The target is a bacterial Roadblock/LAMTOR2 domain-containing protein.

Target sequence: MPFKAILKTLVEKTRGATGAILLDWEGEAVADFSKISDIDLPAIGAHKDIILNRTRDALTRLKGENMSPNAFIGDGVKTIGISTELAKIALSTIKEGYYLVVTMEKNKPLGMAFFESKKAIKDIEREMG

Starting nanobody, numbered sequentially along the chain: QVQLQESGGGLVQAGGSLRLSCAASGTISTFNHMGWYRQAPGKERELVAGISKRGRRKYADSVKSRFTISRDNAKNTVYLQMNSLKPEDTAVYYCAARQHGPGFKKYWGQGTQVTVSS

A model of the two together, with the target as the first chain:
């Protein structure tokens, strides 16, 4: 129950946020909170690994020709922002391989979602122990 | 309520192998994940390998391809096969489980020492 309260605070403090979900390794909800009943937060969670793996692949290629795969260490993805004509999504990684996703109205800045996500993650990680 | 007991640690030469076991007092399929953490002297405890309730496995980059996590639901036991061991793998290894459901509790074992000598 404490996780849902953390997610509620995150959504309420973030102007334009419509929902948030804490996800496990298989994309299933540990907790969620939504202002809008029509948001399919579990469907967003199901695609998170594809997004993260493609981002890591791209970073490996950008680090380029002077690096072996073994030299590309420590540059894990921390956040991903997605902006569309319909909505915005802020995805953040958490310890133990869990994820936080915040959904946003299209006309609001993602920066506040990431700022408030960092605060929520500290609380989430404290509750995780 | 849930107790985790590690075994299989010890002293091994570099290049060698060890198999760690973690026996649980409860049904392991009820956890969001179970896994192995390690803590070297002066360092923070880090996730080494994990296995989810549906069998998805994750590994730290430093142990990828050398370590394999598996489970045996009939014995309520999770295993870590550690191959091609390096001195950097020296640490206390802890079994941990994250409970599915209310409370989202994390359970820890007592730890087992793994020492890899040159």
């Amino acid at each position: 129950m404490p996780f849902k309260a953390i997610l509620k605070t995150l959504v309420e403090k973030t102007r334009g946020a419509t929902g948030a979900i804490l996800l496990d390794w298989e994309g299933e909800a540990v907790a969620d909170f939504s202002k809008i009943s029509d948001i399919d937060l579990p469907a967003i969670g199901a695609h998170k690994d594809i997004i993260l793996n493609r981002t890591r692949d791209a970073l490996t290629r950008l680090k380029g020709e002077n690096m072996s795969p073994n030299a590309f260490i420590g540059d894990g993805v921390k956040t991903i922002g997605i902006s569309t004509e319909l909505a915005k999504i802020a995805l953040s990684t958490i310890k133990e391989g869990y994820y936080l996703v915040v959904t946003m109205e299209k006309n609001k800045p993602l920066g506040m979602a990431f700022f408030e996500s960092k605060k929520a993650i500290k609380d989430i990680e404290r509750e995780m122990g | 309520q849930v107790q985790l007991q590690e075994s299989g640690g010890g002293l091994v030469q570099a290049g060698g192998s060890l198999r760690l076991s973690c026996a649980a007092s409860g049904t392991i399929s009820t956890f969001n994940h179970m896994g192995w953490y390690r803590q070297a002297p002066g360092k923070e405890r880090e996730l080494v390998a994990g296995i989810s309730k549906r069998g998805r496995r994750k590994y730290a980059d430093s142990v990828k391809s050398r370590f394999t996590i598996s489970r045996d639901n009939a014995k309520n036991t999770v295993y870590l096969q550690m191959n091609s061991l390096k001195p950097e793998d020296t640490a206390v290894y802890y079994c941990a489980a994250r409970q599915h459901g209310p409370g989202f509790k994390k359970y820890w074992g007592q730890g087992t020492q793994v020492t890899v000598s040159s």

All structures and outcomes here are computed, and the judgments of binding are predictions that no experiment has tested.

The first candidate carries R56S in CDR2. The starting design has no reliable pose, so the contacts of its Arg56 are unknown. The calculation favors the change, and this candidate becomes the reference, the design on which further changes are made and judged. Ser56 only grazes target Trp25 and Glu26, so the benefit may come from removing a long, charged side chain that hinders docking.

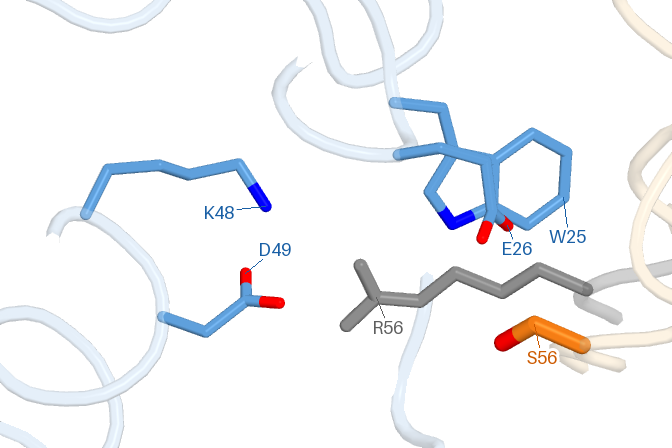
R56S with target Trp25, Glu26, Lys48 and Asp49; in close-ups the old side chain is gray, the new one orange and the target blue. The close-ups each come from a single predicted structure, whose polar contacts are dashed; some don't hold up in repeat predictions, and the text doesn't count them.

K58S shortens a CDR2 lysine that rests against target Trp25 and Phe72, near the like charge of target Arg56. The calculation has no preference, and the reference stands. Ser58 keeps only the Trp25 contact, so relief of repulsion may offset lost packing. Elsewhere, binder His100 engages target Asp24 and Tyr98, while three hydrogen bonds disappear: binder Asn32 to target Asp24 and Tyr98, and binder His33 to target Glu96.

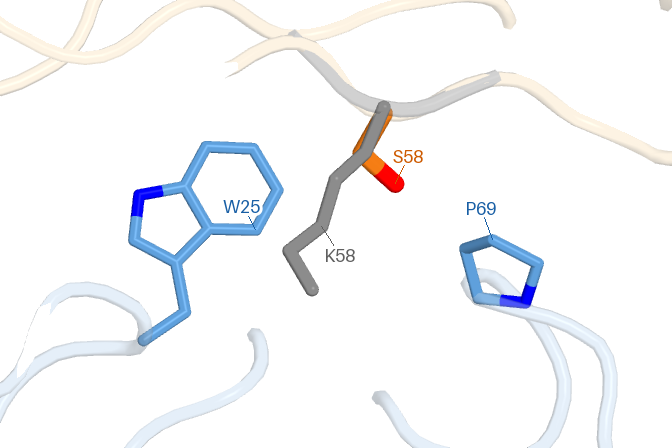
K58S, superposed, with target Trp25 and Pro69.

R57Q removes the charge from a CDR2 residue that just brushes target Asn70. The candidate is neither favored nor disfavored. Gln57 makes no lasting contact with the target, suggesting that the arginine contributes little.

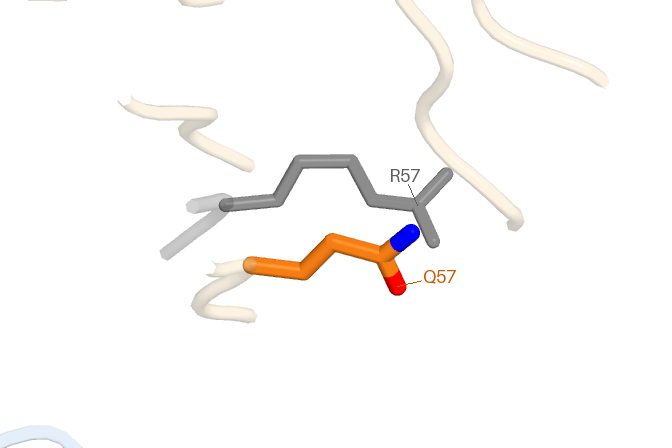
R57Q, with no target residue close enough to draw.

R57H puts an imidazole ring in place of the same arginine and its faint contact with target Asn70. Again the calculation is indifferent. His57 also stays clear of the target, consistent with a position outside the working interface.

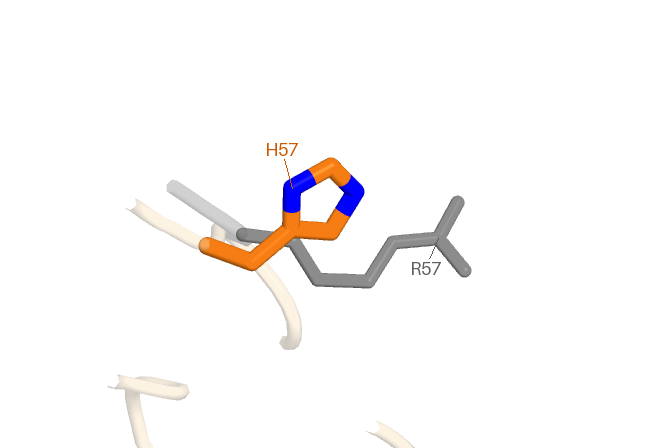
R57H, with no target residue close enough to draw.

In CDR3, R98Y replaces an arginine that forms a salt bridge with target Glu96, packs against Met128 and hydrogen-bonds to its backbone, but lies near the positive Lys95. The result is level with the reference. The new tyrosine hydrogen-bonds to target Glu96, binder Tyr37 packs against that glutamate, and binder His100 reaches target Asp24 and Val30. These gains may balance the loss of the arginine's contacts and of the three Asn32 and His33 bonds.

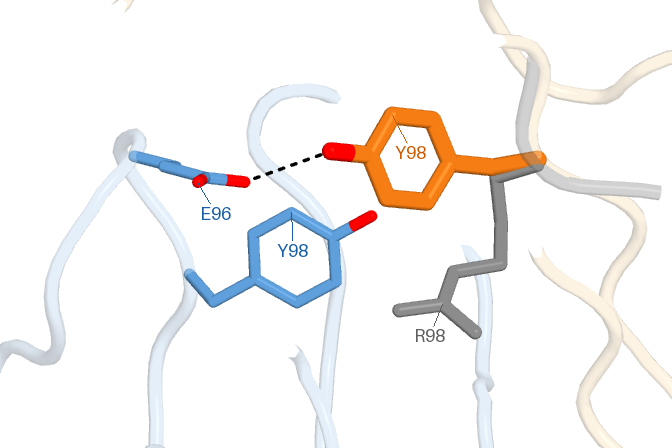
Binder change R98Y, superposed, with target Glu96 and Tyr98.

R54F exchanges a CDR2 arginine that lies against target Glu26 and Glu28 and forms salt bridges with both. The calculation favors neither version. Phe54 still packs against both glutamates in a shifted pose, and binder His33 and His100 meet target Asp24 as the same three hydrogen bonds are lost. The salt bridges appear dispensable, perhaps because exposed ion pairs gain little over solvation by water.

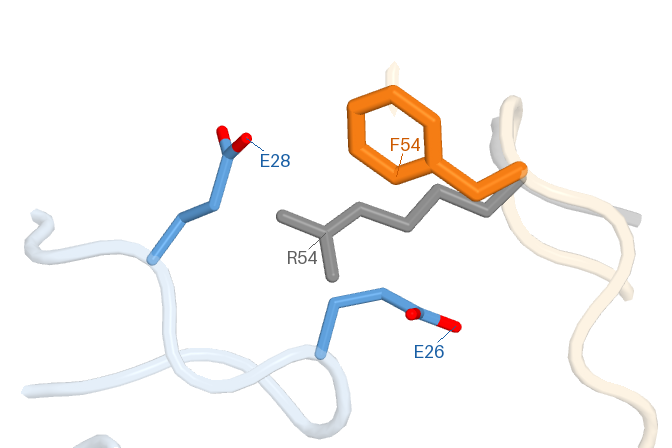
R54F with target Glu26 and Glu28.

I51V/S56Y/R98M alters two CDR2 residues at the fringe of target Trp25, one of which also grazes Glu26, along with the arginine that links target Glu96 and Met128. This combination is disfavored by the calculation and is not kept. No dependable pose emerges. Renewed bulk at 56 or the loss of polar bonding at 98 could be responsible, but the changes cannot be separated.

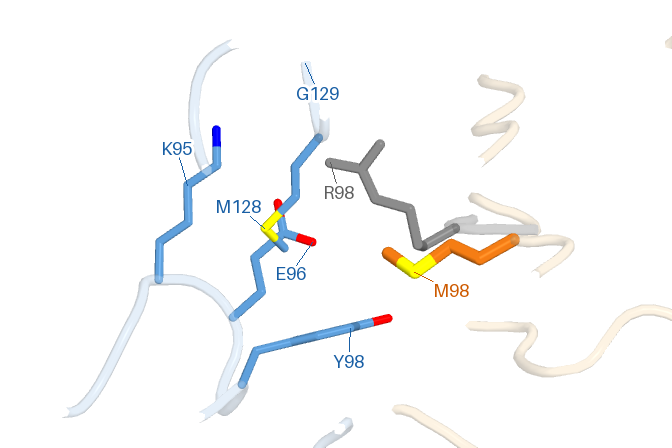
R98M with target Lys95, Glu96, Tyr98, Met128 and Gly129.

G50S/R54V/F104S changes a CDR2 glycine that skims target Trp25, the arginine paired with Glu26 and Glu28, and a CDR3 phenylalanine set against target Phe3, Val30, Tyr98 and Met128. The calculation disfavors the candidate, whose placement on the target becomes uncertain. A small polar serine would cover that hydrophobic patch poorly, although either of the other changes may contribute.

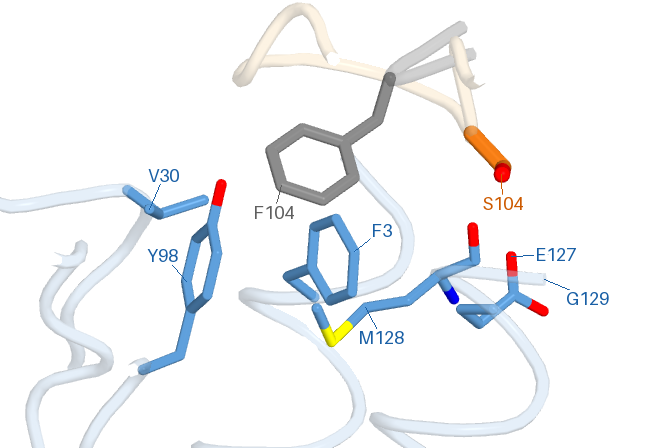
F104S, superposed, with target Phe3, Val30, Tyr98, Glu127, Met128 and Gly129.

G50D/R54P/R98N replaces the glycine beside target Trp25 and both arginines that pair with target Glu26, Glu28 and Glu96. It is strongly disfavored, and no pose can be assigned with confidence. Removing two positive charges and adding a negative one plausibly suits this acidic surface badly, and proline may also distort CDR2.

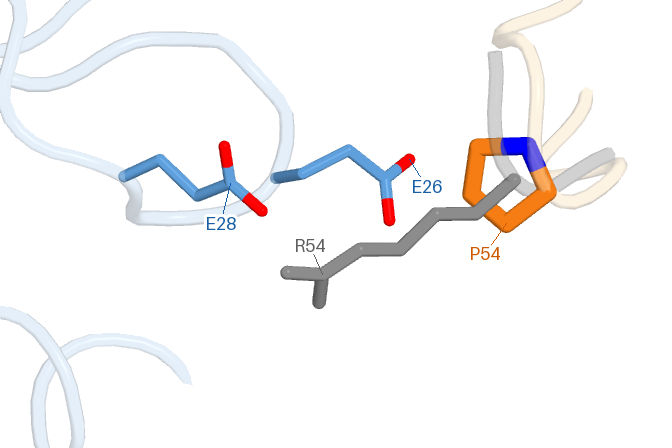
R54P, superposed, with target Glu26 and Glu28.

F104V, made alone, trims the ring that contacts target Phe3, Val30, Tyr98 and Met128. The calculation rates it about equal to the reference. Val104 retains only Phe3, while binder His33 engages target Asp24 and binder Lys64 meets target Asn70; the three Asn32 and His33 bonds again disappear. A smaller hydrophobic residue seems tolerable here, possibly because other contacts compensate.

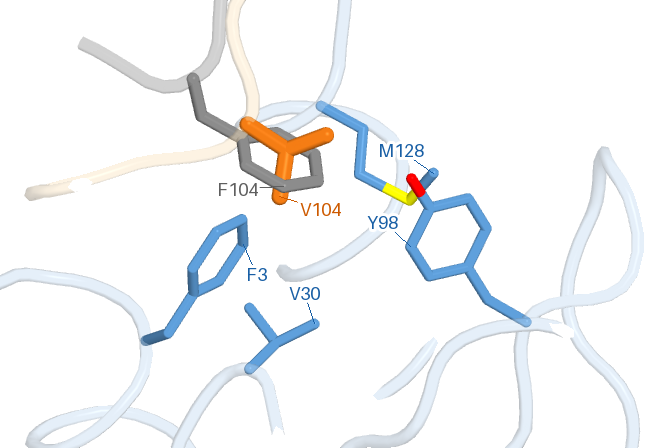
F104V with target Phe3, Val30, Tyr98 and Met128.

R54I places a branched aliphatic residue where arginine bridges target Glu26 and Glu28. No preference emerges. Ile54 packs against Glu26 alone, and the surrounding contacts rearrange as they do with R54F. Both results suggest that position 54 need not be charged.

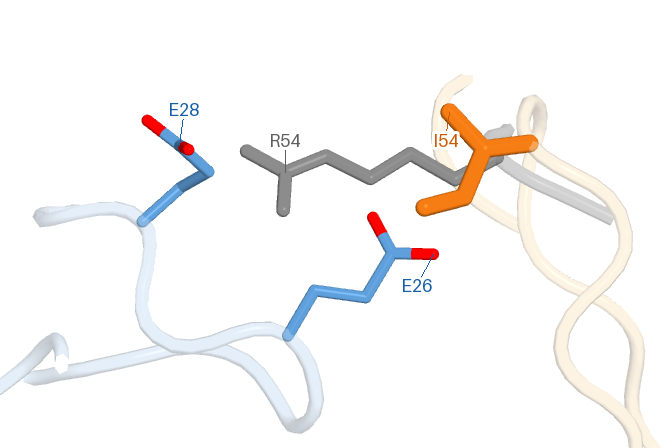
R54I with target Glu26 and Glu28.

H33N/R98S/K106N changes three partners of target Glu96. His33 in CDR1 hydrogen-bonds to it and also packs against target Trp25 and Tyr98, while Arg98 and Lys106 in CDR3 each form a salt bridge with it. The calculation disfavors this set by a wide margin and finds no reliable pose. Losing all three interactions together may leave too little to hold Glu96, though no single change can be blamed.

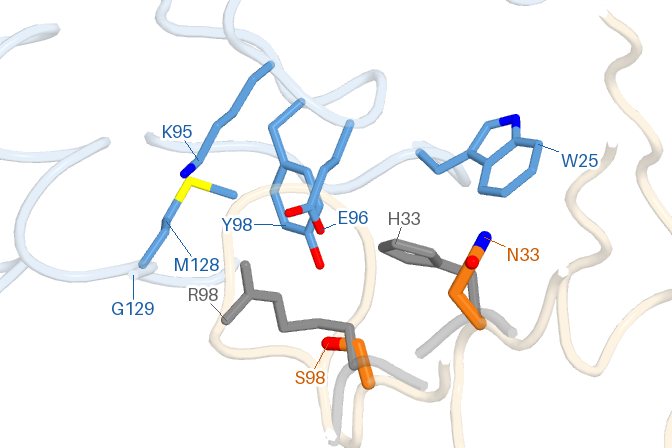
H33N and R98S, superposed, with target Trp25, Lys95, Glu96, Tyr98, Met128 and Gly129.

G50T adds a side chain where glycine scarcely reaches target Trp25. The outcome is essentially unchanged, so the reference stays. Thr50 and binder Ser56 now pack against Trp25, Ser56 hydrogen-bonds to target Glu26, and binder His100 meets target Asp24. Loss of the three Asn32 and His33 bonds may cancel these gains.

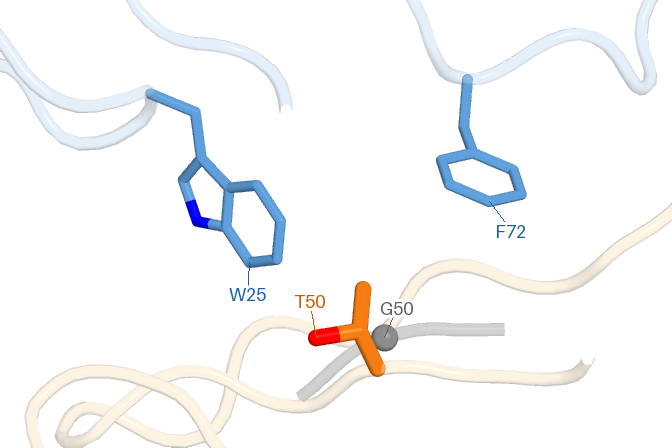
G50T with target Trp25 and Phe72.

H33F/S52I/K58F makes three neighbors of target Trp25 hydrophobic. Of the old residues, His33 also hydrogen-bonds to target Glu96, Ser52 hydrogen-bonds to Glu26, and Lys58 touches Phe72. The calculation neither favors nor disfavors the trio. The pose moves, placing Phe33 on target Glu96, Ile52 on Trp25 and Phe58 on Gly74, while binder Lys106 bonds to the backbone of target Gly129 near the like-charged Lys95. The new contacts seem only to replace what is given up.

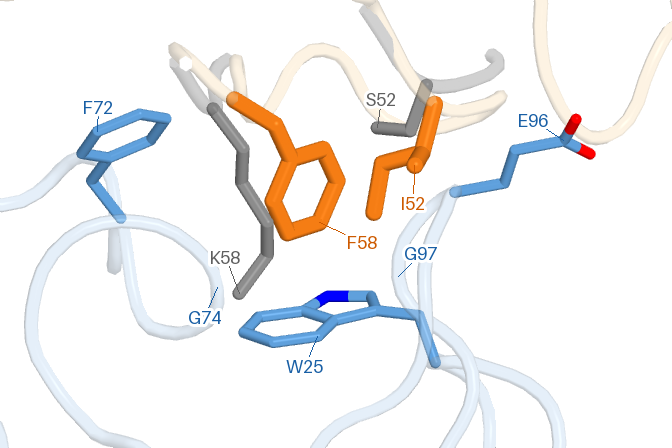
K58F and S52I, superposed, with target Trp25, Phe72, Gly74, Glu96 and Gly97.

H100F replaces a CDR3 histidine that has no stable target contact in the reference. It is strongly favored by the calculation and becomes the new reference. In an adjusted pose, Phe100 packs against target Asp24, Glu28 and Val30. Binder His33 now bonds to target Asp24 and binder Tyr37 packs against target Glu96, as the three earlier hydrogen bonds give way. A broad nonpolar ring probably covers Val30 and the carbon portions of the acidic side chains better than the more polar histidine.

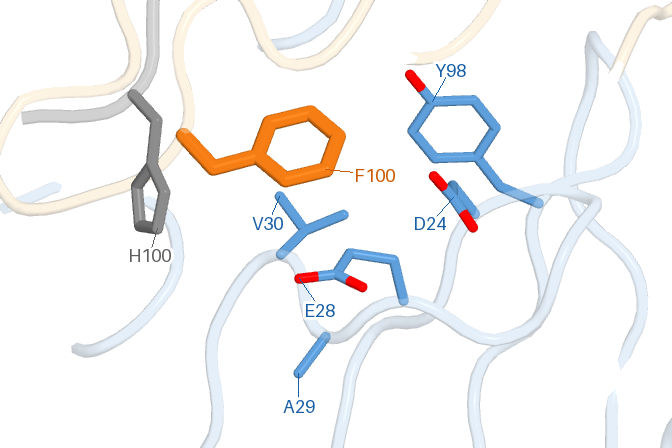
H100F, superposed, with target Asp24, Glu28, Ala29, Val30 and Tyr98.

F100V substitutes a smaller hydrophobic residue for the ring lying on target Asp24, Glu28 and Val30. The calculation heavily disfavors it, and Phe100 is retained. Val100 holds no steady contact and the pose shifts: binder Asn32 returns to target Asp24 and Tyr98, while binder His33 and Tyr37 lose their bonds to target Asp24 and Glu96, respectively. Hydrophobicity alone appears insufficient without the ring's reach and flat face.

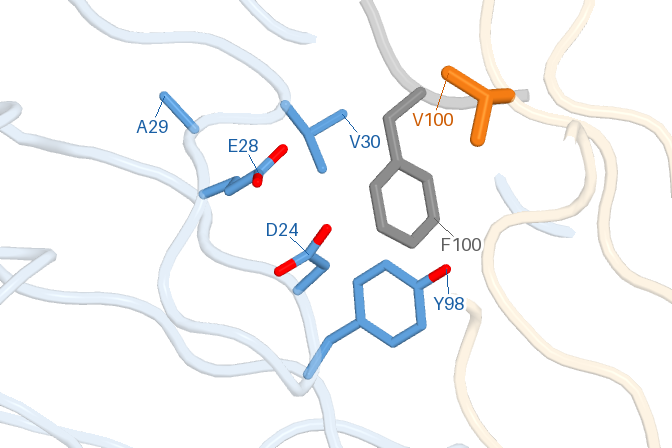
F100V with target Asp24, Glu28, Ala29, Val30 and Tyr98.

K58Y/G101S/K106R alters three loop residues. In the current reference, Lys58 packs against target Trp25 near the positive Lys63, Gly101 grazes target Met1 and Val30, and Lys106 bonds to the backbone of target Glu127. The calculation favors the combination, which is carried forward. Tyr58 spans target Trp25, Glu96 and Gly97, Ser101 has no persistent contact, and Arg106 lightly touches target Glu96, Met128 and Gly129. Binder Ser56 gains a bond to target Glu26, and Phe100 and Phe104 both gain packing against target Tyr98, although binder Arg98 loses its links to target Glu96 and Tyr98. Wider packing and less repulsion at 58 offer a plausible explanation, but no candidate isolates that change.

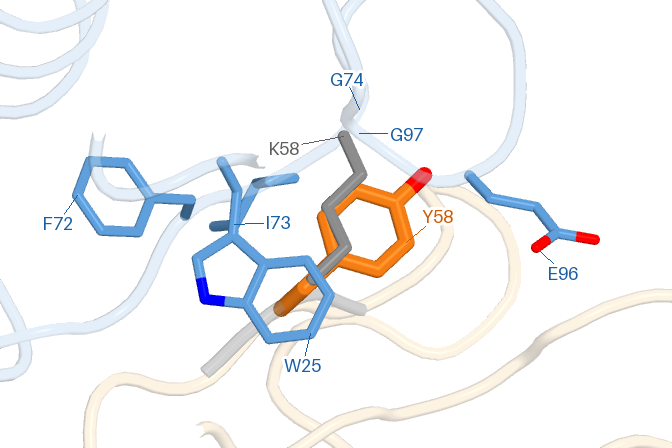
K58Y, superposed, with target Trp25, Phe72, Ile73, Gly74, Glu96 and Gly97.

This candidate, R56S/K58Y/H100F/G101S/K106R relative to the start, is the best overall. It is strongly favored over the starting design, and its interface is predicted with confidence.

Final sequence: QVQLQESGGGLVQAGGSLRLSCAASGTISTFNHMGWYRQAPGKERELVAGISKRGSRYYADSVKSRFTISRDNAKNTVYLQMNSLKPEDTAVYYCAARQFSPGFKRYWGQGTQVTVSS

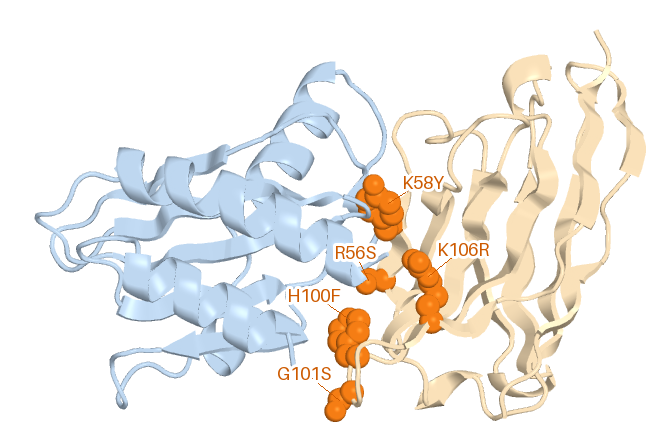
The final complex, with the target pale blue, the binder pale orange and side chains that differ from the start as orange spheres.

For this target, the predictions favor aromatic packing bordered by polar contacts. The clearest preference is for phenylalanine at binder position 100, covering target Asp24, Glu28, Val30 and Tyr98. Binder Phe104 extends that cover to target Phe3 and Met128, although valine is tolerated there in an earlier reference. Target Trp25 is flanked by binder His33, which also bonds to target Asp24 and Tyr98, and by Tyr58, whose support comes only from a combined change. Serine is favored over arginine at binder position 56, where it joins Ser52 in bonding to target Glu26. Framework Tyr37 and Leu47 meet target Glu96, framework Lys64 rests on target Ile73, and binder Arg98 bonds to the backbone of target Met128.

Binder positions 54 and 57 appear permissive, and a single salt-bridging arginine can be exchanged at little predicted cost. The predictions argue against valine or histidine at 100 and against combinations that strip several partners from the target's glutamates, particularly with an added negative charge. They also counsel caution with bulk at 56 and a small polar residue at 104, though the tyrosine and serine tried there appear only alongside other changes.